# Side chains at the interface of a minibinder and an RNA polymerase subunit

The starting design is an 89-residue minibinder with four helices, set against a surface made mostly of strands and loops. That surface belongs to the target, a subunit of a eukaryotic DNA-directed RNA polymerase.

Target sequence: MFFLYTLERRVTLHPSYFGKNMHELVTGKLLNDVEGTCTGSYYIITIMDTFDISEGRILPGSGLAEFTVRYKAVVWRPFKGETIDAIVVSVNQHGFFAEAGPLRIFVSSHLIPSDTKWDPNATPPEFTNGDDLHIRVGTHVRVKLLGTRAEVGELWAIGSIKEDYLGALE

Starting design: SEEEAGKEALSMYSEDAQEQIREEYDLEELIEESEEIYEELYEKLVERRKAAAENGETEEQEAKTELIEWILDRSKIQILAVKRLYAEQ

This is the structural model for those sequences.
């Protein structure tokens, strides 16, 4: 689900930037540092606002200028039990990987309907029911999230297509 | 219809997920927040598409635009789902 968070970050600038438009430079540095990053529990999708930029202070030792910046961001938190549409990015005998925005999803072959089988001889390799259903690289799939796992710089999920309203779209 | 759209959107969340949303959030506040997100991102998308049409865009800029489009689609589902969930309590 998407939320609007008020967040705070310390931003450092090299002294060679002193005397320029500091507000614009601090805001630009902030954007580059946080947009599209994972914090372990949520993704920072984009920044809506920046406000309350502190006075710069010189860090002892490094000589960098440090600013404390408050900002409002759109964040995304995937929920267990959320159904999401994703695009298949890889397929093998153990299941498939799909992507939905910043989220990577693994669907095990055990979480694919039993009438849908691995076909290594297809071009490209796929899961198929032997008829009109094909799950291959580029297939759009509707996936239910069974669990999420956060790792440093990455958030991923385990998904299922083993219910009637799930699976390949069109 | 709005009723069918709300039911479809809410079906994107399991009963357990719906219960978690009711327990963790004030639904009225969540609706308002979700609408604010949608409006701001819609304006951002319009601005990005206009800039792209006038100046072109890099692959990196194109990827960011696609992400915003994905977020807009998901945030619309969220608005409809939470409104339906609020109406059902």
């Amino acid at each position: 689900m998407f939320f609007l968070y008020t967040l705070e970050r310390r931003v450092t600038l090299h002294p060679s930037y002193f005397g320029k438009n500091m507000h614009e430079l601090v805001t630009g540095k902030l954007l580059n540092d946080v947009e599209g990053t994972c914090t372990g529990s949520y993704y920072i999708i984009t920044i809506m606002d920046t406000f309350d930029i502190s006075e710069g202070r010189i860090l002892p030792g490094s000589g960098l200028a440090e600013f404390t910046v408050r900002y409002k961001a759109v964040v995304w938190r995937p929920f267990k039990g959320e159904t999401i549409d994703a695009i298949v990015v890889s397929v093998n005998q153990h299941g498939f990987f799909a992507e939905a925005g910043p989220l990577r999803i693994f669907v095990s072959s055990h979480l694919i309907p039993s009438d849908t089988k691995w076909d290594p001889n297809a071009t490209p390799p796929e899961f198929t029911n032997g008829d009109d259903l094909h799950i291959r690289v580029g297939t759009h799939v509707r996936v239910k999230l069974l669990g999420t796992r956060a790792e440093v710089g990455e958030l991923w999920a385990i998904g299922s297509i083993k219910e009637d309203y799930l699976g390949a779209l069109e | 219809s709005e009723e069918e759209a709300g039911k479809e959107a809410l079906s994107m969340y399991s009963e357990d997920a719906q219960e978690q949303i009711r327990e963790e959030y004030d639904l009225e506040e969540l609706i308002e927040e979700s609408e604010e997100i949608y409006e701001e991102l819609y304006e951002k998308l319009v601005e990005r598409r206009k800039a792209a049409a006038e100046n072109g865009e890099t692959e990196e800029q194109e990827a960011k635009t696609e992400l915003i489009e994905w977020i807009l689609d998901r945030s619309k589902i969220q608005i409809l789902a939470v409104k339906r969930l609020y109406a059902e309590q």

The binder's third and fourth helices cover the target's first strand, M1 to L4, with E33 and Q78 hydrogen bonding to its backbone. Binder I37 and W70 lie against hydrophobic side chains, while binder R74 forms a salt bridge with target E82. Nearby, the backbones of binder M12 and S14 hydrogen bond to those of target T83 and G81.

Each mutant is compared with the parent, meaning the best design so far. All structures and binding changes here are computed, not measured.

(1) E40G removes a glutamate side chain in binder helix 3 that rests against target M48. The mutant is predicted to bind better and becomes the parent. Glycine only grazes M48, and binder W70 loses contact with target P102. The likely benefit is that a charged group no longer sits against a hydrophobic methionine.

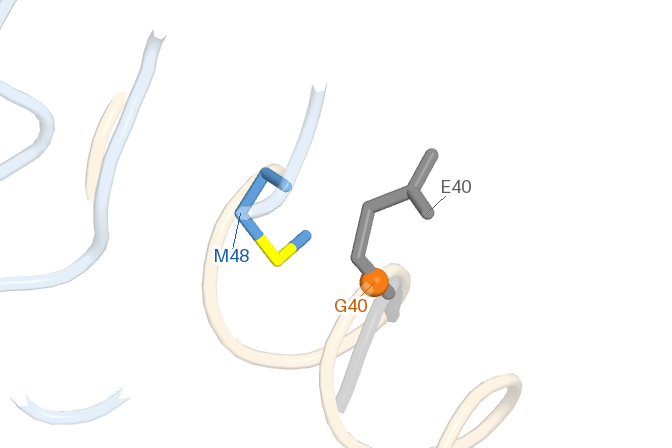
E40G beside target M48, with the old side chain in gray, the new residue in orange and the target's residues in blue. In every panel, a dashed line is a polar contact in that particular model; the text follows the consensus of the predictions, so the two can differ.

(2) Y13L replaces a tyrosine in the loop after binder helix 1, where it touches target M1 and E82. Predicted affinity is about the same, so the parent stays. Leucine reaches E82 but not M1, and binder R74 loses its salt bridge to target E82 and its hydrogen bond to the T83 backbone. The contacts do not explain why these losses cost so little.

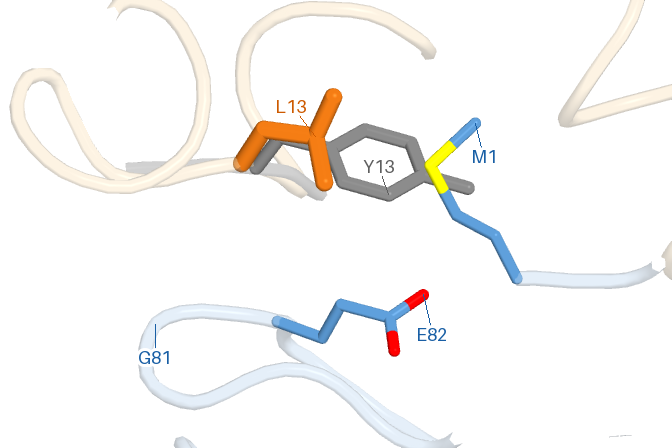
Y13L with target M1, G81 and E82.

(3) R74G strips the side chain from that helix 4 arginine, which lies against target F2 and I84 as well as bonding to E82 and T83. This mutant is expected to be a weaker binder, and R74 is retained. Glycine makes only faint contact with F2, and contacts gained elsewhere do not compensate. Since the previous mutant loses the arginine's polar bonds without penalty, the cause may be lost packing or glycine's tendency to loosen a helix.

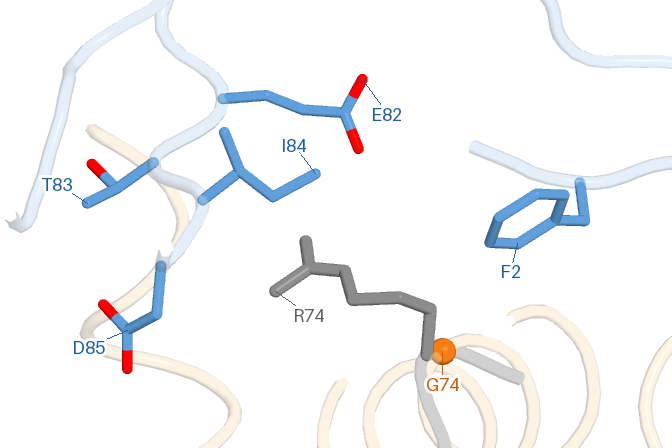
R74G with target F2, E82, T83, I84 and D85.

(4) A17L enlarges an alanine in binder helix 2 that touches target F79 and G81. Predicted affinity is higher, and the mutation is carried forward. Leucine keeps both contacts and extends to target E82, while binder I21 no longer meets F79. The larger hydrophobic side chain probably covers this stretch of the target more fully than a methyl group can.

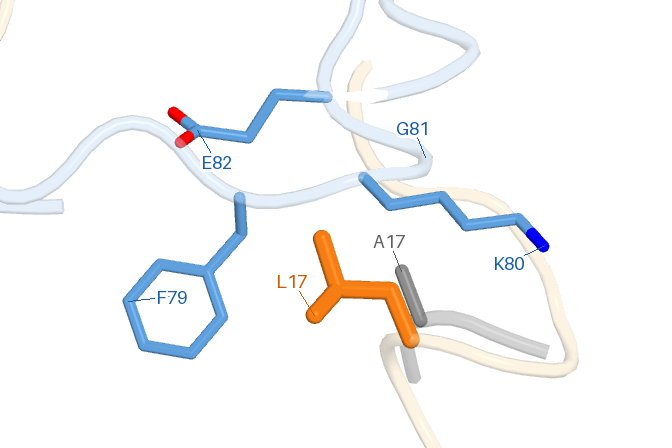
A17L beside target F79, K80, G81 and E82.

(5) I71A trims an isoleucine in binder helix 4 that sits against target F2 and I45. The result is expected to be a stronger binder and takes over as parent. Alanine still touches F2, and its neighbors gain contacts: binder L67 with target I45 and P102, and binder W70 with F2, a contact missing in the preceding parent. A small residue that favors helices may let helix 4 settle more snugly.

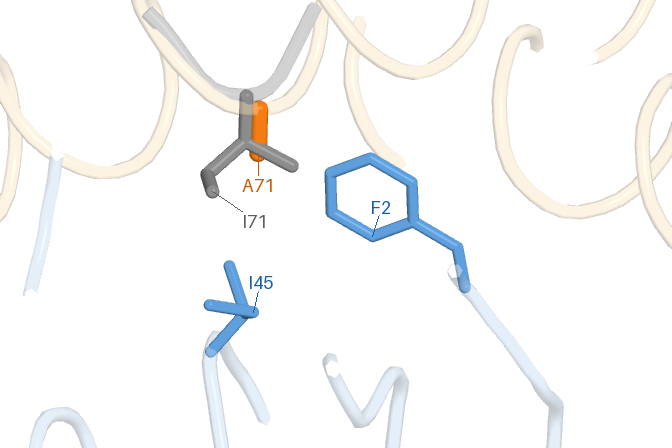
I71A with target F2 and I45.

(6) L67H puts histidine in place of the helix 4 leucine that now meets target I45, G101 and P102. Predicted binding hardly changes, and the parent keeps its leucine. Histidine holds on to G101 and P102 but loses I45, while binder K64 comes to rest against target E35. This loop of the target seems to accept a polar ring as well as an aliphatic chain.

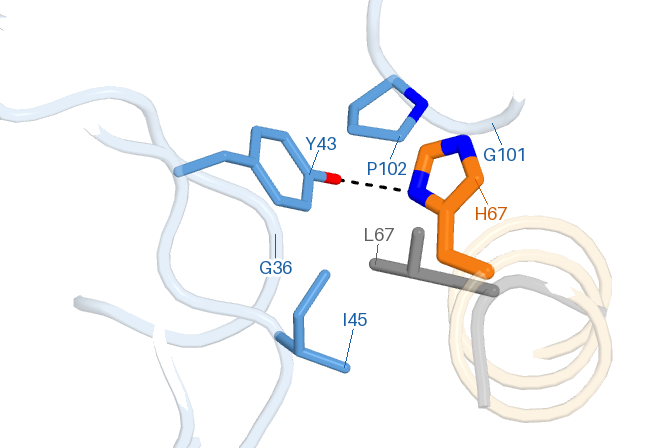
L67H among target G36, Y43, I45, G101 and P102.

(7) Q20L swaps a helix 2 glutamine, which leans on target F79, for leucine. The mutant is predicted to bind about as well as the parent and is set aside. Leucine touches the same ring and nothing new, which suggests that extra hydrophobicity alone adds little here.

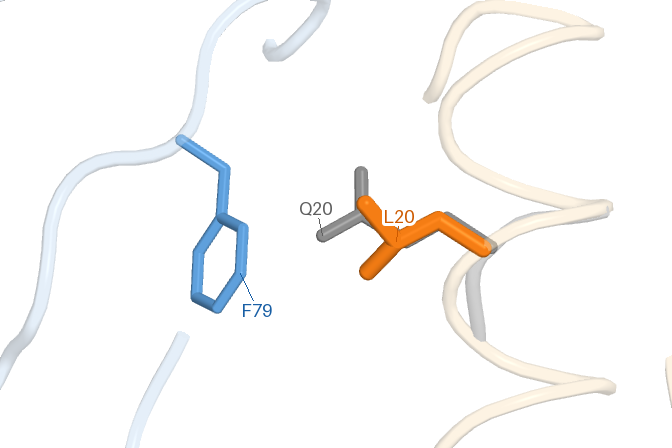
Q20L next to target F79.

(8) Q78E introduces a negative charge in binder helix 4, where glutamine touches target M1 and F2 and hydrogen bonds to the F2 backbone. Predicted affinity stays level, so Q78 remains. Glutamate is modelled with the same contacts, although binder Y13 parts from target M1 and binder L30 from target F3. Its similar size and shape may be enough to stand in for glutamine.

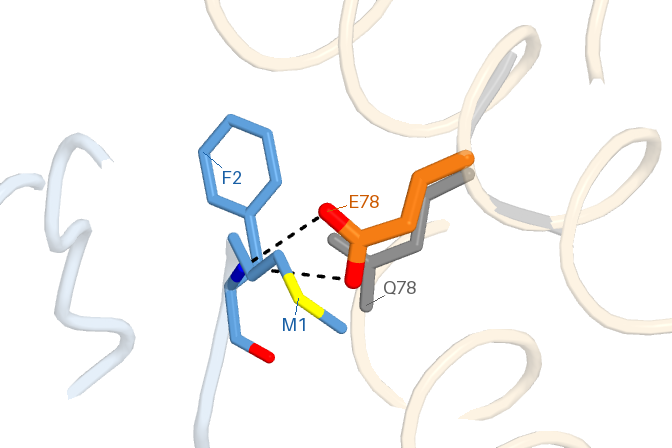
Q78E with target M1 and F2.

(9) L30S exchanges a helix 3 leucine lying against target F3 for a small, polar serine. The mutant is expected to be neither a stronger nor a weaker binder, and it is not adopted. Serine has no lasting contact with the target, and binder E33 loses its hydrogen bond to the target L4 backbone. The leucine may be dispensable because binder Y25, E33 and I37 also cover F3.

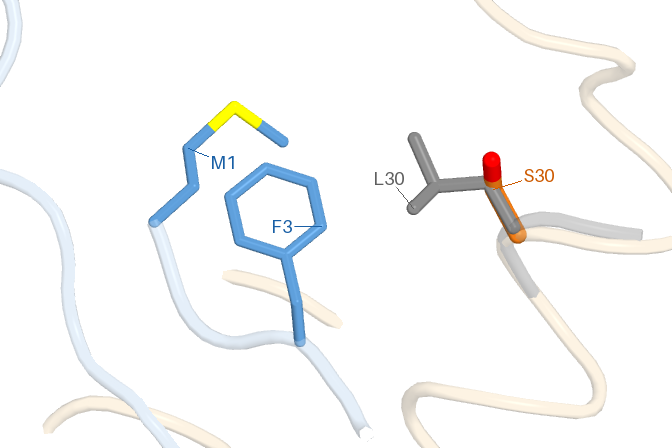
L30S near target M1 and F3.

(10) K44Y replaces a helix 3 lysine that forms a salt bridge with target E35, touches T46 and hydrogen bonds to the I47 backbone. There is no real shift in predicted affinity, and the parent stands. Tyrosine keeps the T46 contact and hydrogen bonds to E35. The I47 bond goes, as do binder E33's bond to target L4 and binder L41's contact with target M48. A neutral hydrogen bond donor appears to be an adequate partner for E35.

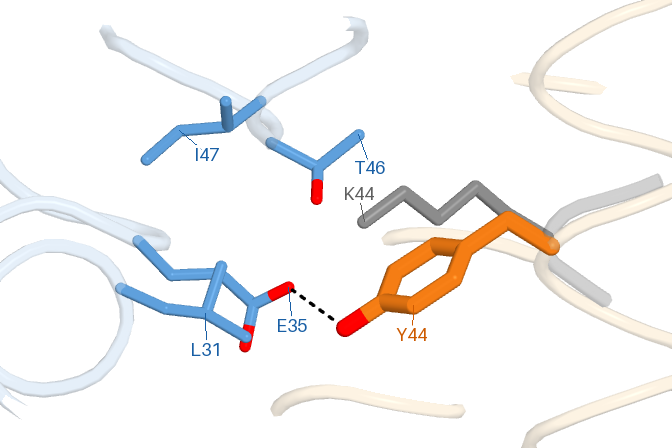
K44Y with target L31, E35, T46 and I47.

(11) Q78V places a short, branched side chain where the binder's glutamine meets target M1 and F2 and bonds to the F2 backbone. Predicted binding is much like the parent's, so valine is not kept. It touches only F2, and its side chain cannot hydrogen bond. Binder L30 picks up target M1 as binder Y13 lets go of it. The glutamine's hydrogen bond may give little net gain, since such groups can also bond to water.

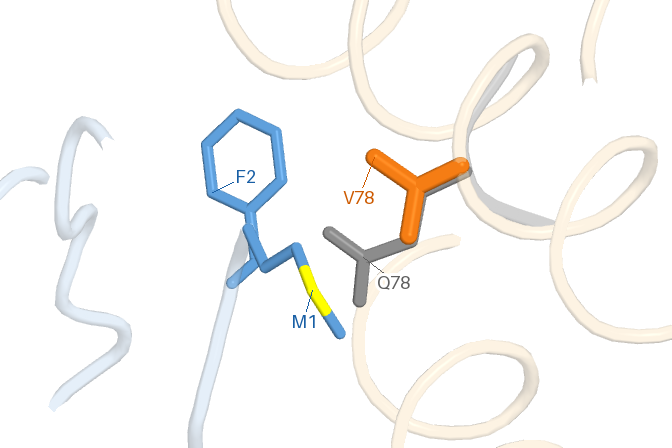
Q78V beside target M1 and F2.

(12) Q78N shortens the same glutamine by one carbon, at its site against target M1 and F2. With predicted affinity essentially unchanged, the parent carries on. Asparagine keeps the M1 contact and the backbone hydrogen bond but no longer packs against F2. Binder L30 again takes over from Y13 at target M1, and binder E33 loses its bond to target L4. Position 78 appears tolerant of changes in length, charge and polarity.

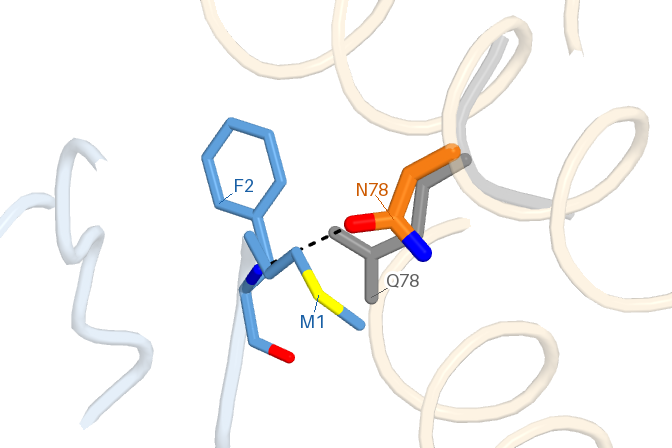
Q78N next to target M1 and F2.

(13) L17I moves the branch point of the helix 2 leucine that covers target F79, G81 and E82. The two designs are predicted to bind about equally, and leucine stays. Isoleucine touches the same residues. Taken with the alanine comparison, this suggests that hydrophobic bulk matters more here than exact shape.

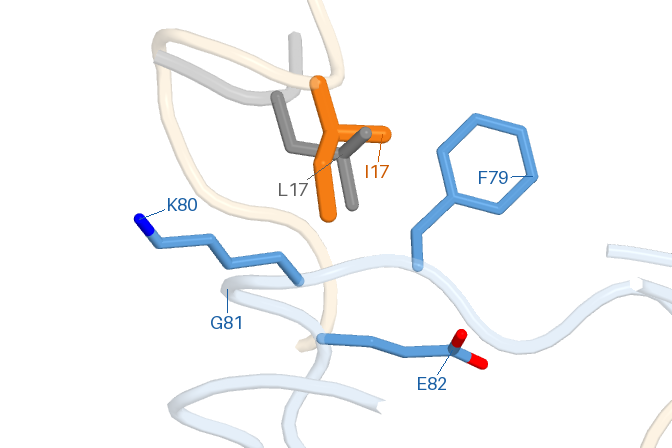
L17I with target F79, K80, G81 and E82.

(14) Y25M substitutes methionine for a tyrosine in the loop between binder helices 2 and 3, which in the parent touches target F3. The mutant is expected to be a comparable binder and is not carried forward. Methionine reaches target M1 and F79 as well as F3. The added contacts may be too light to matter, or may be offset by the cost of ordering a flexible side chain.

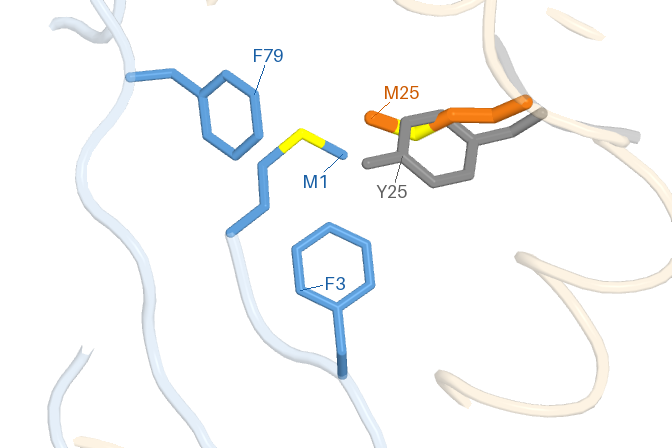
Y25M among target M1, F3 and F79.

(15) E36P puts proline into binder helix 3, replacing a glutamate that rests on target L4 and forms a salt bridge with K72. Predicted affinity is roughly equal to that of the parent, which is retained. Proline makes no consistent contact with the target, so the glutamate's interactions probably contribute little. Proline also tends to disrupt helices, and the contacts do not show why it is tolerated here.

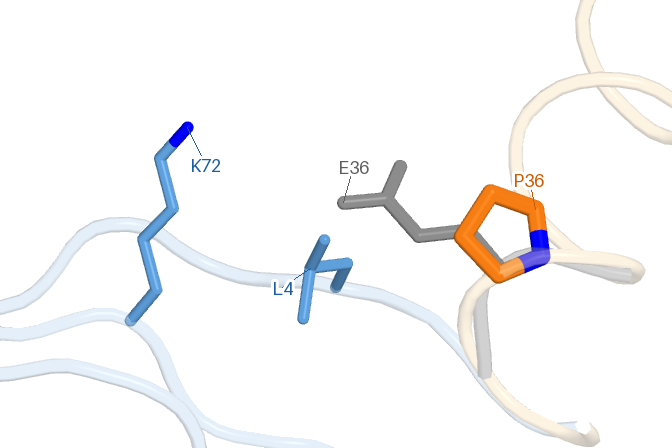
E36P near target L4 and K72.

The top design in the series is mutant 5, which carries E40G, A17L and I71A. It is predicted to bind far better than the starting design, and its interface is modelled with confidence.

Final design: SEEEAGKEALSMYSEDLQEQIREEYDLEELIEESEEIYEGLYEKLVERRKAAAENGETEEQEAKTELIEWALDRSKIQILAVKRLYAEQ

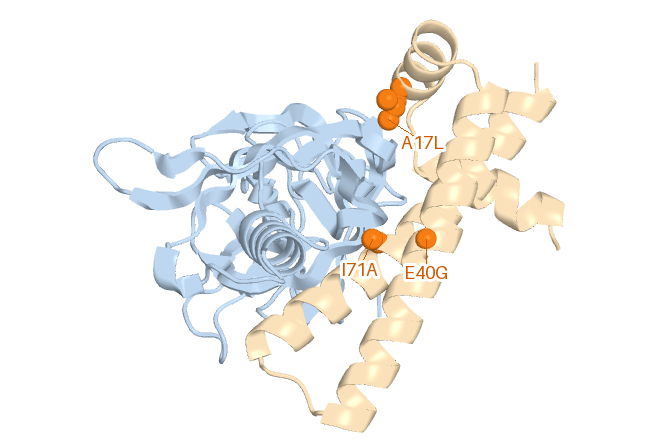
The final complex, with the target in pale blue, the binder in pale orange and the side chains that differ from the start as orange spheres.

What, then, does this target want? The predictions favor a binder that covers its first strand and the stretch from F79 to I84. Binder I37 and W70 supply hydrophobic packing around target F2, and binder M12 and S14 supply backbone hydrogen bonds, though no mutant tests these positions. At binder position 74, arginine is favored over glycine, plausibly because its long side chain spans target F2 and I84.

The predictions also favor leucine or isoleucine at binder position 17, a small alanine at 71, and glycine over glutamate at 40, opposite target M48. Binder positions 13, 20, 25, 30, 36, 44, 67 and 78 accept the substitutions tried, one at a time, with little predicted effect. The choices to avoid, by these predictions, are glycine at 74, a residue as small as alanine at 17, isoleucine's bulk at 71, and an acidic side chain against target M48.